The target was a zinc ABC transporter substrate-binding protein from Bacteroidota.

Target sequence: MKLLINQSKPWAIVLGLLVLISACGGEKTSEELQEAFQLHEEALKIRQQAEEKVGELVAITDSVFIQTHQADLEALQESLHEWDEQLVEVPGFEEEHDHNHEGHDHHDHNAAPELSPKEHLDIQQHLLAEIKTIAERARQIQP

Starting minibinder sequence: PPDEELIRDLASLRRLYFRRFRRYRRRLRRAGASSEEIRRALARRFRWFERLVAHVIERRLAA

A model of the two together, with the target as the first chain:
Amino acid sequence: MKLLINQSKPWAIVLGLLVLISACGGEKTSEELQEAFQLHEEALKIRQQAEEKVGELVAITDSVFIQTHQADLEALQESLHEWDEQLVEVPGFEEEHDHNHEGHDHHDHNAAPELSPKEHLDIQQHLLAEIKTIAERARQIQP
Amino acid sequence: PPDEELIRDLASLRRLYFRRFRRYRRRLRRAGASSEEIRRALARRFRWFERLVAHVIERRLAA
């Protein structure tokens, strides 16, 4: 009972905190797009590392290595290409880098503004998980 | 309700990716790909889309 009776100032503090949390609601939506962009950037870094690893493996000239791994390396290269084709830009964090995208398939990578922030987060989570899998497969191939 | 949001979001994803599939088909036709090559290429893209949908459903219904 004492806590309920003495609620004038502590209750106002709690209400003030709830108002602040509510006022930050738009910030939570921005946080979903910011998280999506962070995942997008992480996925692109892993993609670059996977490409470098596959390039190193493809440069190996040992005939036993080539005979053992050629099919896996070709499948990895195809997986990286297909992964690139599924990229979606995050609205508000796009870079103007389509100057060299004169191929028609690069226009399919543009941001999808009709998608909600939650949908963008879902897409970027999936892209990150898939590139991590591709990178892991590349690491498992040992010279 | 959460089910209505999920249904709306899946519809948006479907519209986006089917638009991408149609553009990809046109690109392949212009490049001279055979009908069989086009069918296989689109099947790979559709399987990727199916995995994305499964991911979305799992994440949204588990939350």
């Amino acid at each position: 009972m004492k806590l309920l009776i003495n609620q004038s100032k502590p209750w106002a503090i709690v209400l003030g905190l709830l108002v602040l949390i509510s006022a930050c609601g738009g910030e939570k939506t921005s946080e979903e797009l910011q998280e999506a962009f962070q995942l997008h950037e992480e996925a692109l870094k892993i993609r670059q590392q996977a490409e470098e690893k596959v390039g190193e493996l493809v440069a190996i000239t040992d005939s036993v290595f080539i005979q053992t791994h050629q099919a896996d390396l070709e499948a990895l290269q195809e997986s990286l290409h297909e992964w690139d084709e599924q990229l979606v830009e995050v609205p508000g964090f796009e870079e103007e880098h389509d100057h060299n995208h004169e191929g028609h398939d690069h226009h399919d990578h543009n941001a999808a503004p009709e998608l909600s922030p939650k949908e963008h987060l879902d897409i970027q989570q999936h892209l990150l998980a898939e590139i991590k899998t591709i990178a892991e497969r590349a690491r498992q191939i040992q010279p | 309700p959460p089910d209505e949001e999920l249904i709306r979001d899946l519809a948006s994803l479907r519209r986006l990716y089917f638009r991408r599939f149609r553009r990809y088909r046109r690109r392949l036709r212009r490049a001279g790909a055979s009908s069989e090559e086009i069918r296989r290429a689109l099947a790979r893209r559709f399987r990727w889309f199916e995995r994305l949908v499964a991911h979305v459903i799992e994440r949204r219904l588990a939350a």

All structures and binding effects were computed rather than measured, and may be mistaken.

## Mutant 1: D9I

D9I was predicted to hurt binding severely. In the binder's first helix, Asp9 had rested against target Glu119 despite their like charges. Isoleucine kept that contact without the repulsion, so the local chemistry did not explain the result. Losses elsewhere, including the salt bridge from binder Arg45 to target Glu82, may have contributed. The starting design was retained.

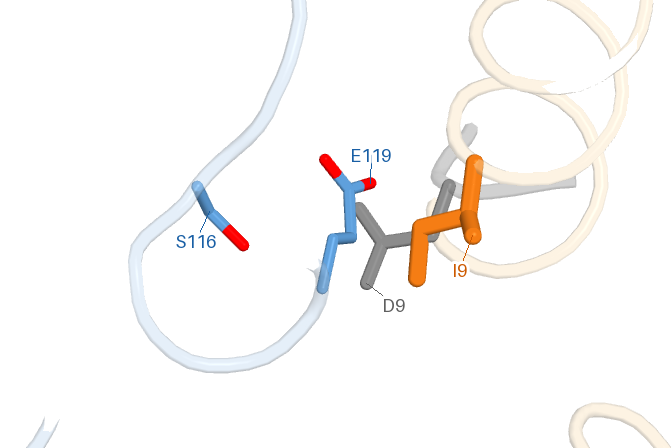
D9I near target Ser116 and Glu119, with the old side chain in gray, the new one in orange and target residues in blue. Throughout, dashed lines are the polar contacts of just the one model drawn; some don't hold up in repeat predictions, and the text doesn't count them.

## Mutant 2: W48F

Against the target, W48F made for a better predicted binder and was carried forward. In the second helix, binder Trp48 had packed against target Gln86, His126, Leu127 and Glu130, and hydrogen-bonded to Glu130. Phenylalanine lost the bond but touched all four residues, suggesting that a smaller aromatic ring suited this patch and the bond was dispensable.

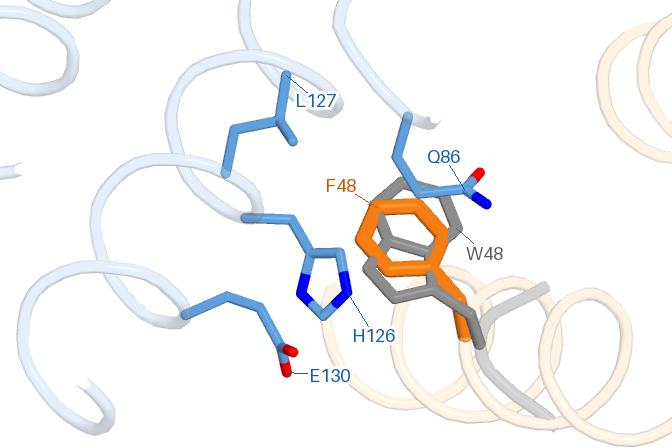
W48F among target Gln86, His126, Leu127 and Glu130.

## Mutant 3: R20V+R23V+R60T

Carrying R20V+R23V+R60T, the binder was expected to attach far less firmly than the best design so far, and was discarded. Binder Arg20 had hydrogen-bonded to the backbone of target Leu87, Arg23 had grazed target Asp108, and Arg60 had formed a salt bridge with target Asp122. The mutant could not be placed reliably. Losing three positive charges against an acidic surface was a plausible cause, but no single mutation could be blamed.

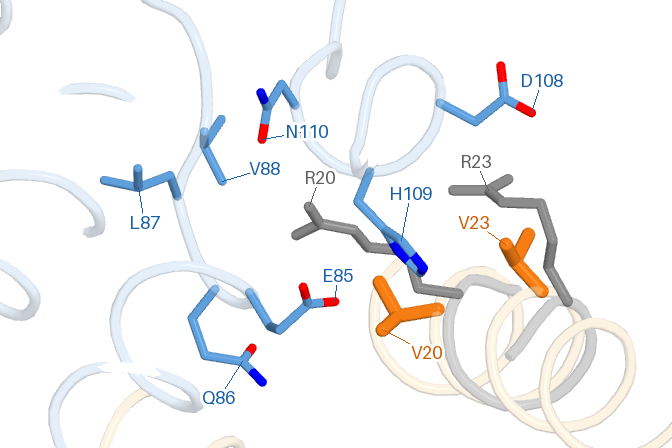
R20V and R23V laid onto the earlier pose, near target Glu85, Leu87 and Asp108.

## Mutant 4: R60A

Due to R60A, the modelled interaction was undermined, and arginine was retained. Late in the second helix, binder Arg60 had paired with target Asp122 while lying against the like-charged target Lys118. Alanine made no stable contact, which suggested that the salt bridge and packing had outweighed the repulsion.

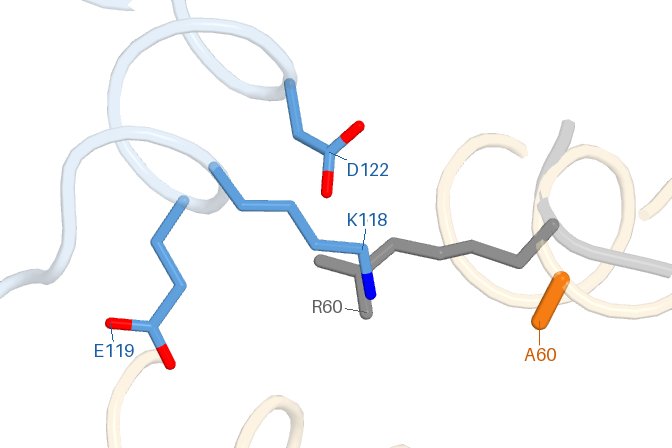
R60A near target Lys118, Glu119 and Asp122.

## Mutant 5: S12F

The next mutation, S12F, greatly harmed predicted binding and was dropped. In the first helix, binder Ser12 had only brushed target Leu115 and Glu119. With phenylalanine, no dependable binding arrangement emerged, possibly because the ring needed more room than the site offered.

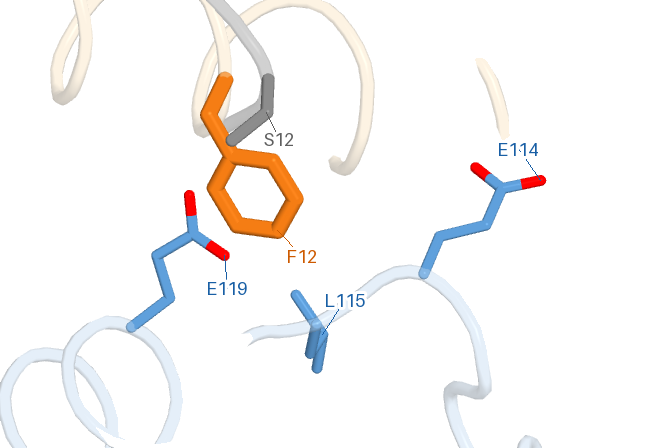
S12F beside target Glu114, Leu115 and Glu119.

## Mutant 6: L13I

L13I made for a better binder in the predictions and joined W48F. Binder Leu13, in the first helix, had contacted target Leu115 and Ile123, whereas isoleucine contacted target Glu119 and Ile123. Binder Tyr17 also gained packing and a backbone hydrogen bond with target Gln86, although some other contacts disappeared. The differently branched side chain may have seated the helix more favorably.

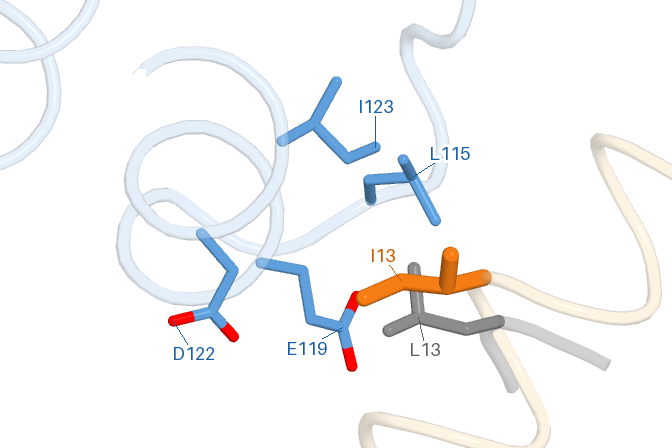
L13I among target Leu115, Glu119, Asp122 and Ile123.

## Mutant 7: R23L

With R23L, the binder was predicted to hold less firmly, so the mutation was not kept. Neither residue at this first-helix position touched the target consistently. Binder Tyr17 lost its contacts with target Gln86 and Ile123, so the effect may have been indirect.

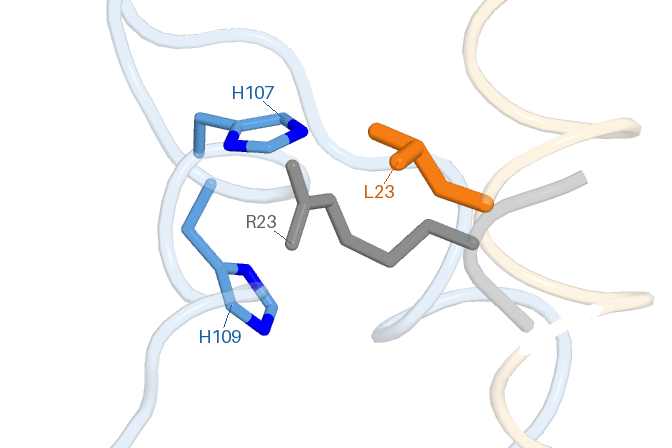
R23L near target His107 and His109.

## Mutant 8: I13W+R20S+R44N

Due to I13W+R20S+R44N, the computed interaction was severely weakened, and the set was rejected. Binder Ile13 had packed against target Glu119 and Ile123, Arg20 had bonded to the target backbone at Gln86, Leu87 and His109, and Arg44 had paired with target Glu78. The mutant's placement was uncertain. Added bulk, lost polar contacts or both could have been responsible.

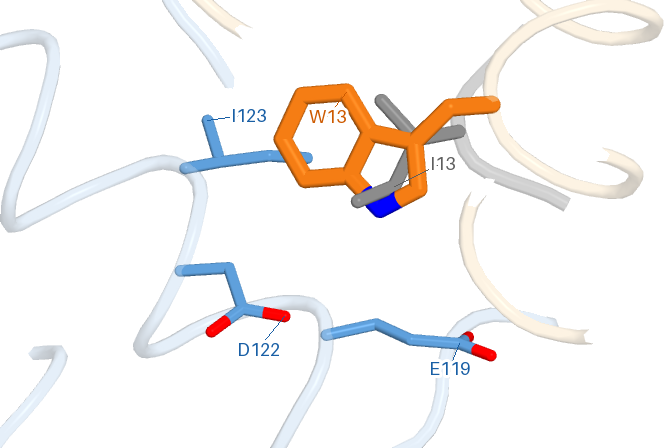
I13W laid onto the earlier pose, beside target Glu119, Asp122 and Ile123.

## Mutant 9: R8H+R19I+F21N

R8H+R19I+F21N, all in the first helix, sharply reduced predicted binding and was discarded. Binder His8 grazed target Glu119 as arginine had, Ile19 gave up a salt bridge with target Glu114, and Asn21 lost a faint contact with target Gln86. Binder Tyr17 again disengaged from target Gln86 and Ile123. The individual contributions could not be separated.

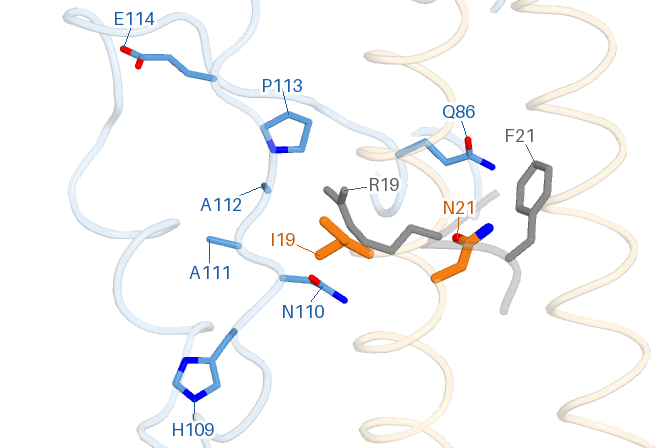
R19I and F21N near target Gln86, Ala111, Pro113 and Glu114.

## Mutant 10: Y24A+F49L+H55D

Against the target, Y24A+F49L+H55D gave a better predicted binder, and all three mutations were carried forward. In the second helix, binder His55 had lain against target Gln125 and His126. Aspartate stayed against His126 and hydrogen-bonded to it, a pairing well suited to a carboxylate. Binder Ala24 and Leu49 made no lasting target contact. The new bond was a plausible contributor, but H55D was not tested alone.

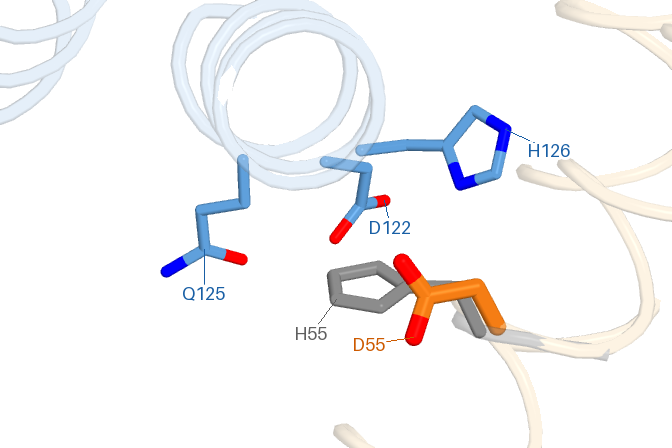
H55D beside target Asp122, Gln125 and His126.

## Mutant 11: D9K+F48N+R51L

Carrying D9K+F48N+R51L, the binder was expected to attach less firmly and was set aside. Binder Asn48 exchanged the aromatic ring's broad packing for a hydrogen bond to target Glu82, and Leu51 lost arginine's salt bridge with target Glu130. Binder Lys9 removed a like-charge pairing but only skimmed target Glu119. The second-helix losses may have outweighed any electrostatic relief.

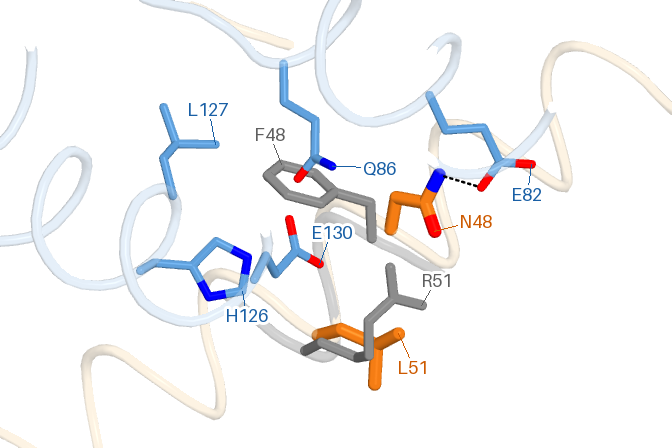
F48N and R51L near target Glu82, Gln86, His126 and Glu130.

## Mutant 12: F48K

F48K greatly undermined the modelled interaction, and phenylalanine was retained. Lysine replaced the ring's packing with a salt bridge to target Glu130. The binder shifted, its Arg51 lost the bridge to that same glutamate, and its Tyr17 left target Ile123. A charge pair apparently could not substitute for aromatic packing here.

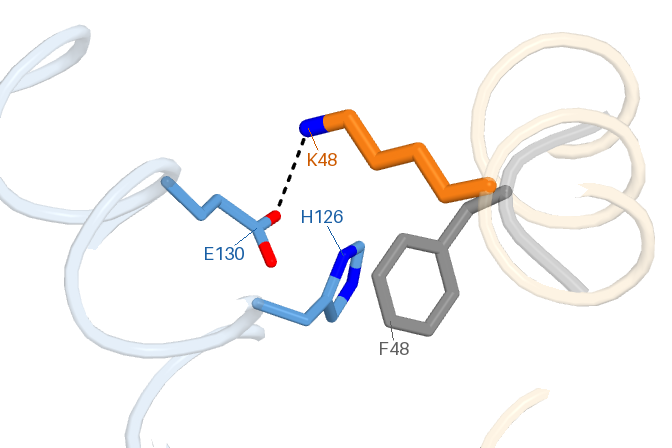
F48K near target His126 and Glu130, with the old binder laid onto the new pose.

## Mutant 13: E5Y+V56L+R59Q

The combination E5Y+V56L+R59Q was predicted to hurt binding and was not adopted. Binder Tyr5 lost glutamate's salt bridge with target Lys118, Leu56 contacted target Asp122 as valine had, and Gln59 kept little of arginine's contact with target Gln125. Binder Arg60 also stopped packing against target Lys118. This mutant alone did not reveal which change mattered.

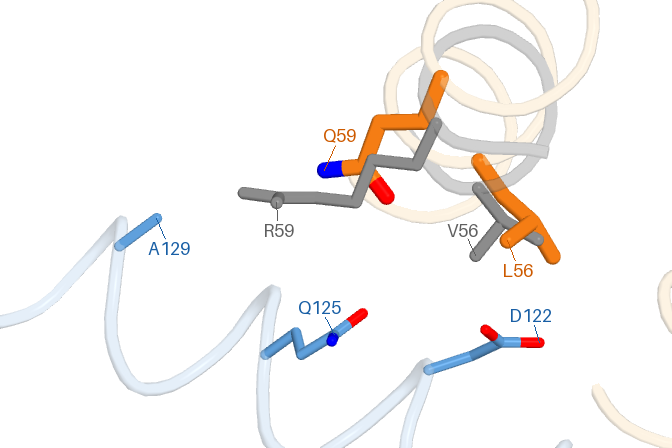
V56L and R59Q near target Asp122, Gln125 and Ala129.

## Mutant 14: E5Y

E5Y alone made for an essentially unchanged binder in the predictions and was not kept. The salt bridge from the start of the first helix to target Lys118 again disappeared, as did that from binder Arg44 to target Glu78. Both appeared dispensable here, implying that the previous decline involved V56L, R59Q or the combination.

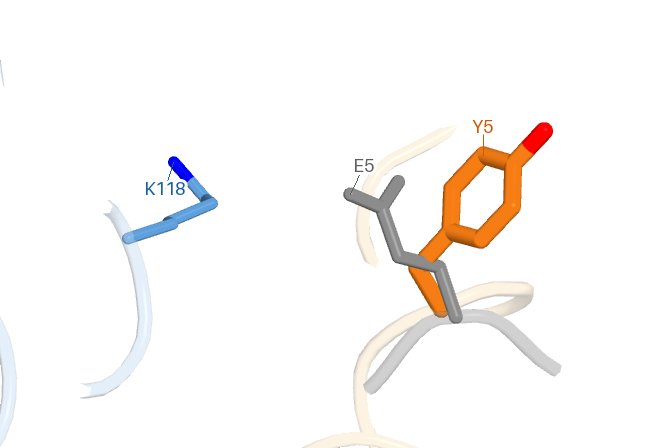
E5Y beside target Lys118.

## Mutant 15: L52R

With L52R, the binder was predicted to attach far less firmly, and leucine was retained. In the second helix, binder Leu52 had nestled against target Ile123 and His126. The mutant yielded no trustworthy complex, probably because a long, charged side chain fitted poorly into this largely nonpolar contact.

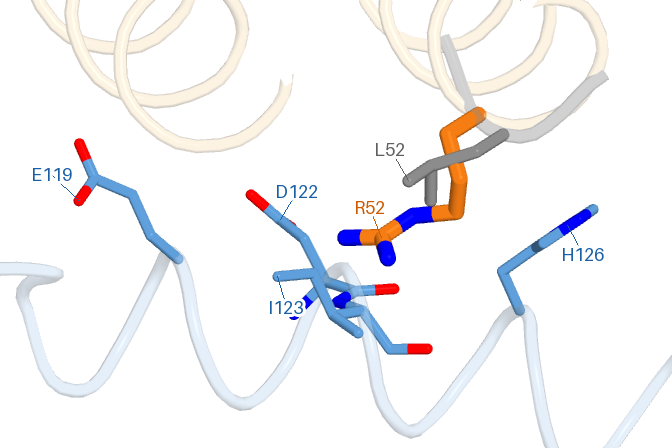
L52R laid onto the earlier pose, near target Asp122, Ile123 and His126.

## Mutant 16: D3S+F18E+S35P

D3S+F18E+S35P left the computed interaction largely undisturbed and was not carried forward. Binder positions 3 and 18 in the first helix and 35 in the second had no persistent target contact before or after, which likely explained the tolerance.

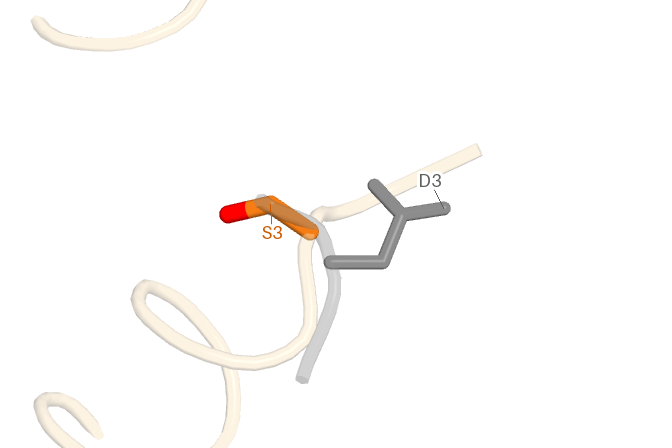
D3S, with no target residue close enough to be drawn.

## Mutant 17: V56N

V56N was predicted to damage binding heavily and was rejected. Both side chains at this second-helix position contacted target Asp122, but with asparagine, binder Leu52 lost its packing against target Ile123. Valine may have supported that neighboring hydrophobic contact in a way the polar amide could not.

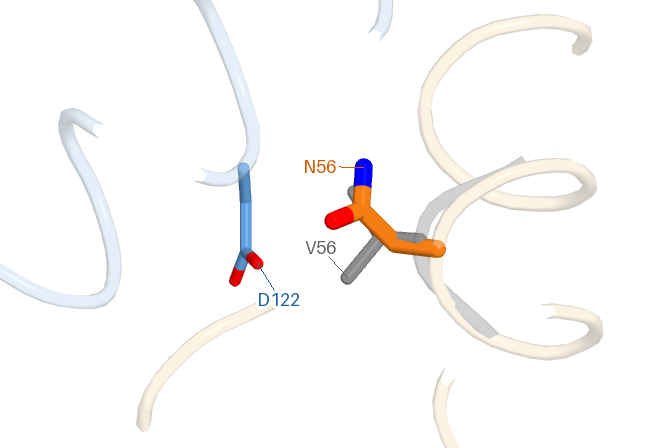
V56N beside target Asp122.

## Final design and target preferences

The best design overall was mutant 10, which carried L13I+Y24A+W48F+F49L+H55D. It was predicted to bind far better than the starting design, and its interface was modelled with confidence.

Final sequence: PPDEELIRDLASIRRLYFRRFRRARRRLRRAGASSEEIRRALARRFRFLERLVADVIERRLAA

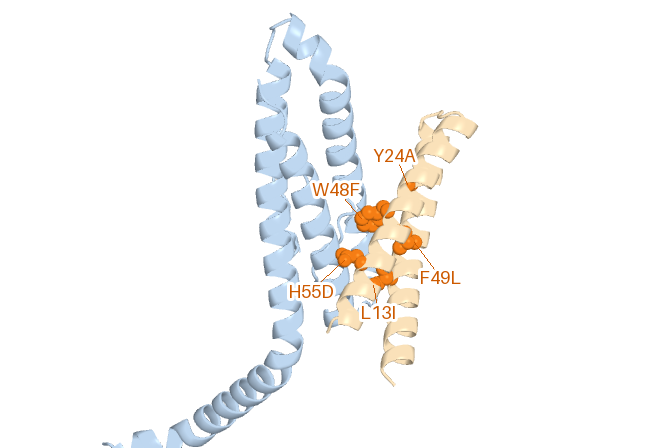
The final complex, with the target in pale blue, the binder in pale orange and side chains that differ from the start as orange spheres.

The predictions favored a hydrophobic center on the binder: phenylalanine at 48 against target Gln86, His126, Leu127 and Glu130, isoleucine at 13 and leucine at 52 against target Ile123, and valine at 56 alongside. Binder Leu16 extended the packing to target Val88, Pro113 and Leu115, while binder Tyr17 spanned target Gln86 and Ile123.

Around this center, the favored design met target acids with arginines: Arg44 with Glu78 and Glu82, Arg45 with Glu85, Arg51 with Glu130, and Arg60 with Asp122. Of these, only Arg60 was tested alone. Binder Arg20 hydrogen-bonded to the target backbone, and binder Asp55 to target His126.

The predictions disfavored charged or small polar replacements in the center, as tried at binder positions 48, 52 and 56, along with a bulky ring at 12 and truncation at 60. They also disfavored isoleucine at 9 and leucine at 23, showing that neither an apparent charge clash nor a lack of direct contact made a binder residue safe to replace.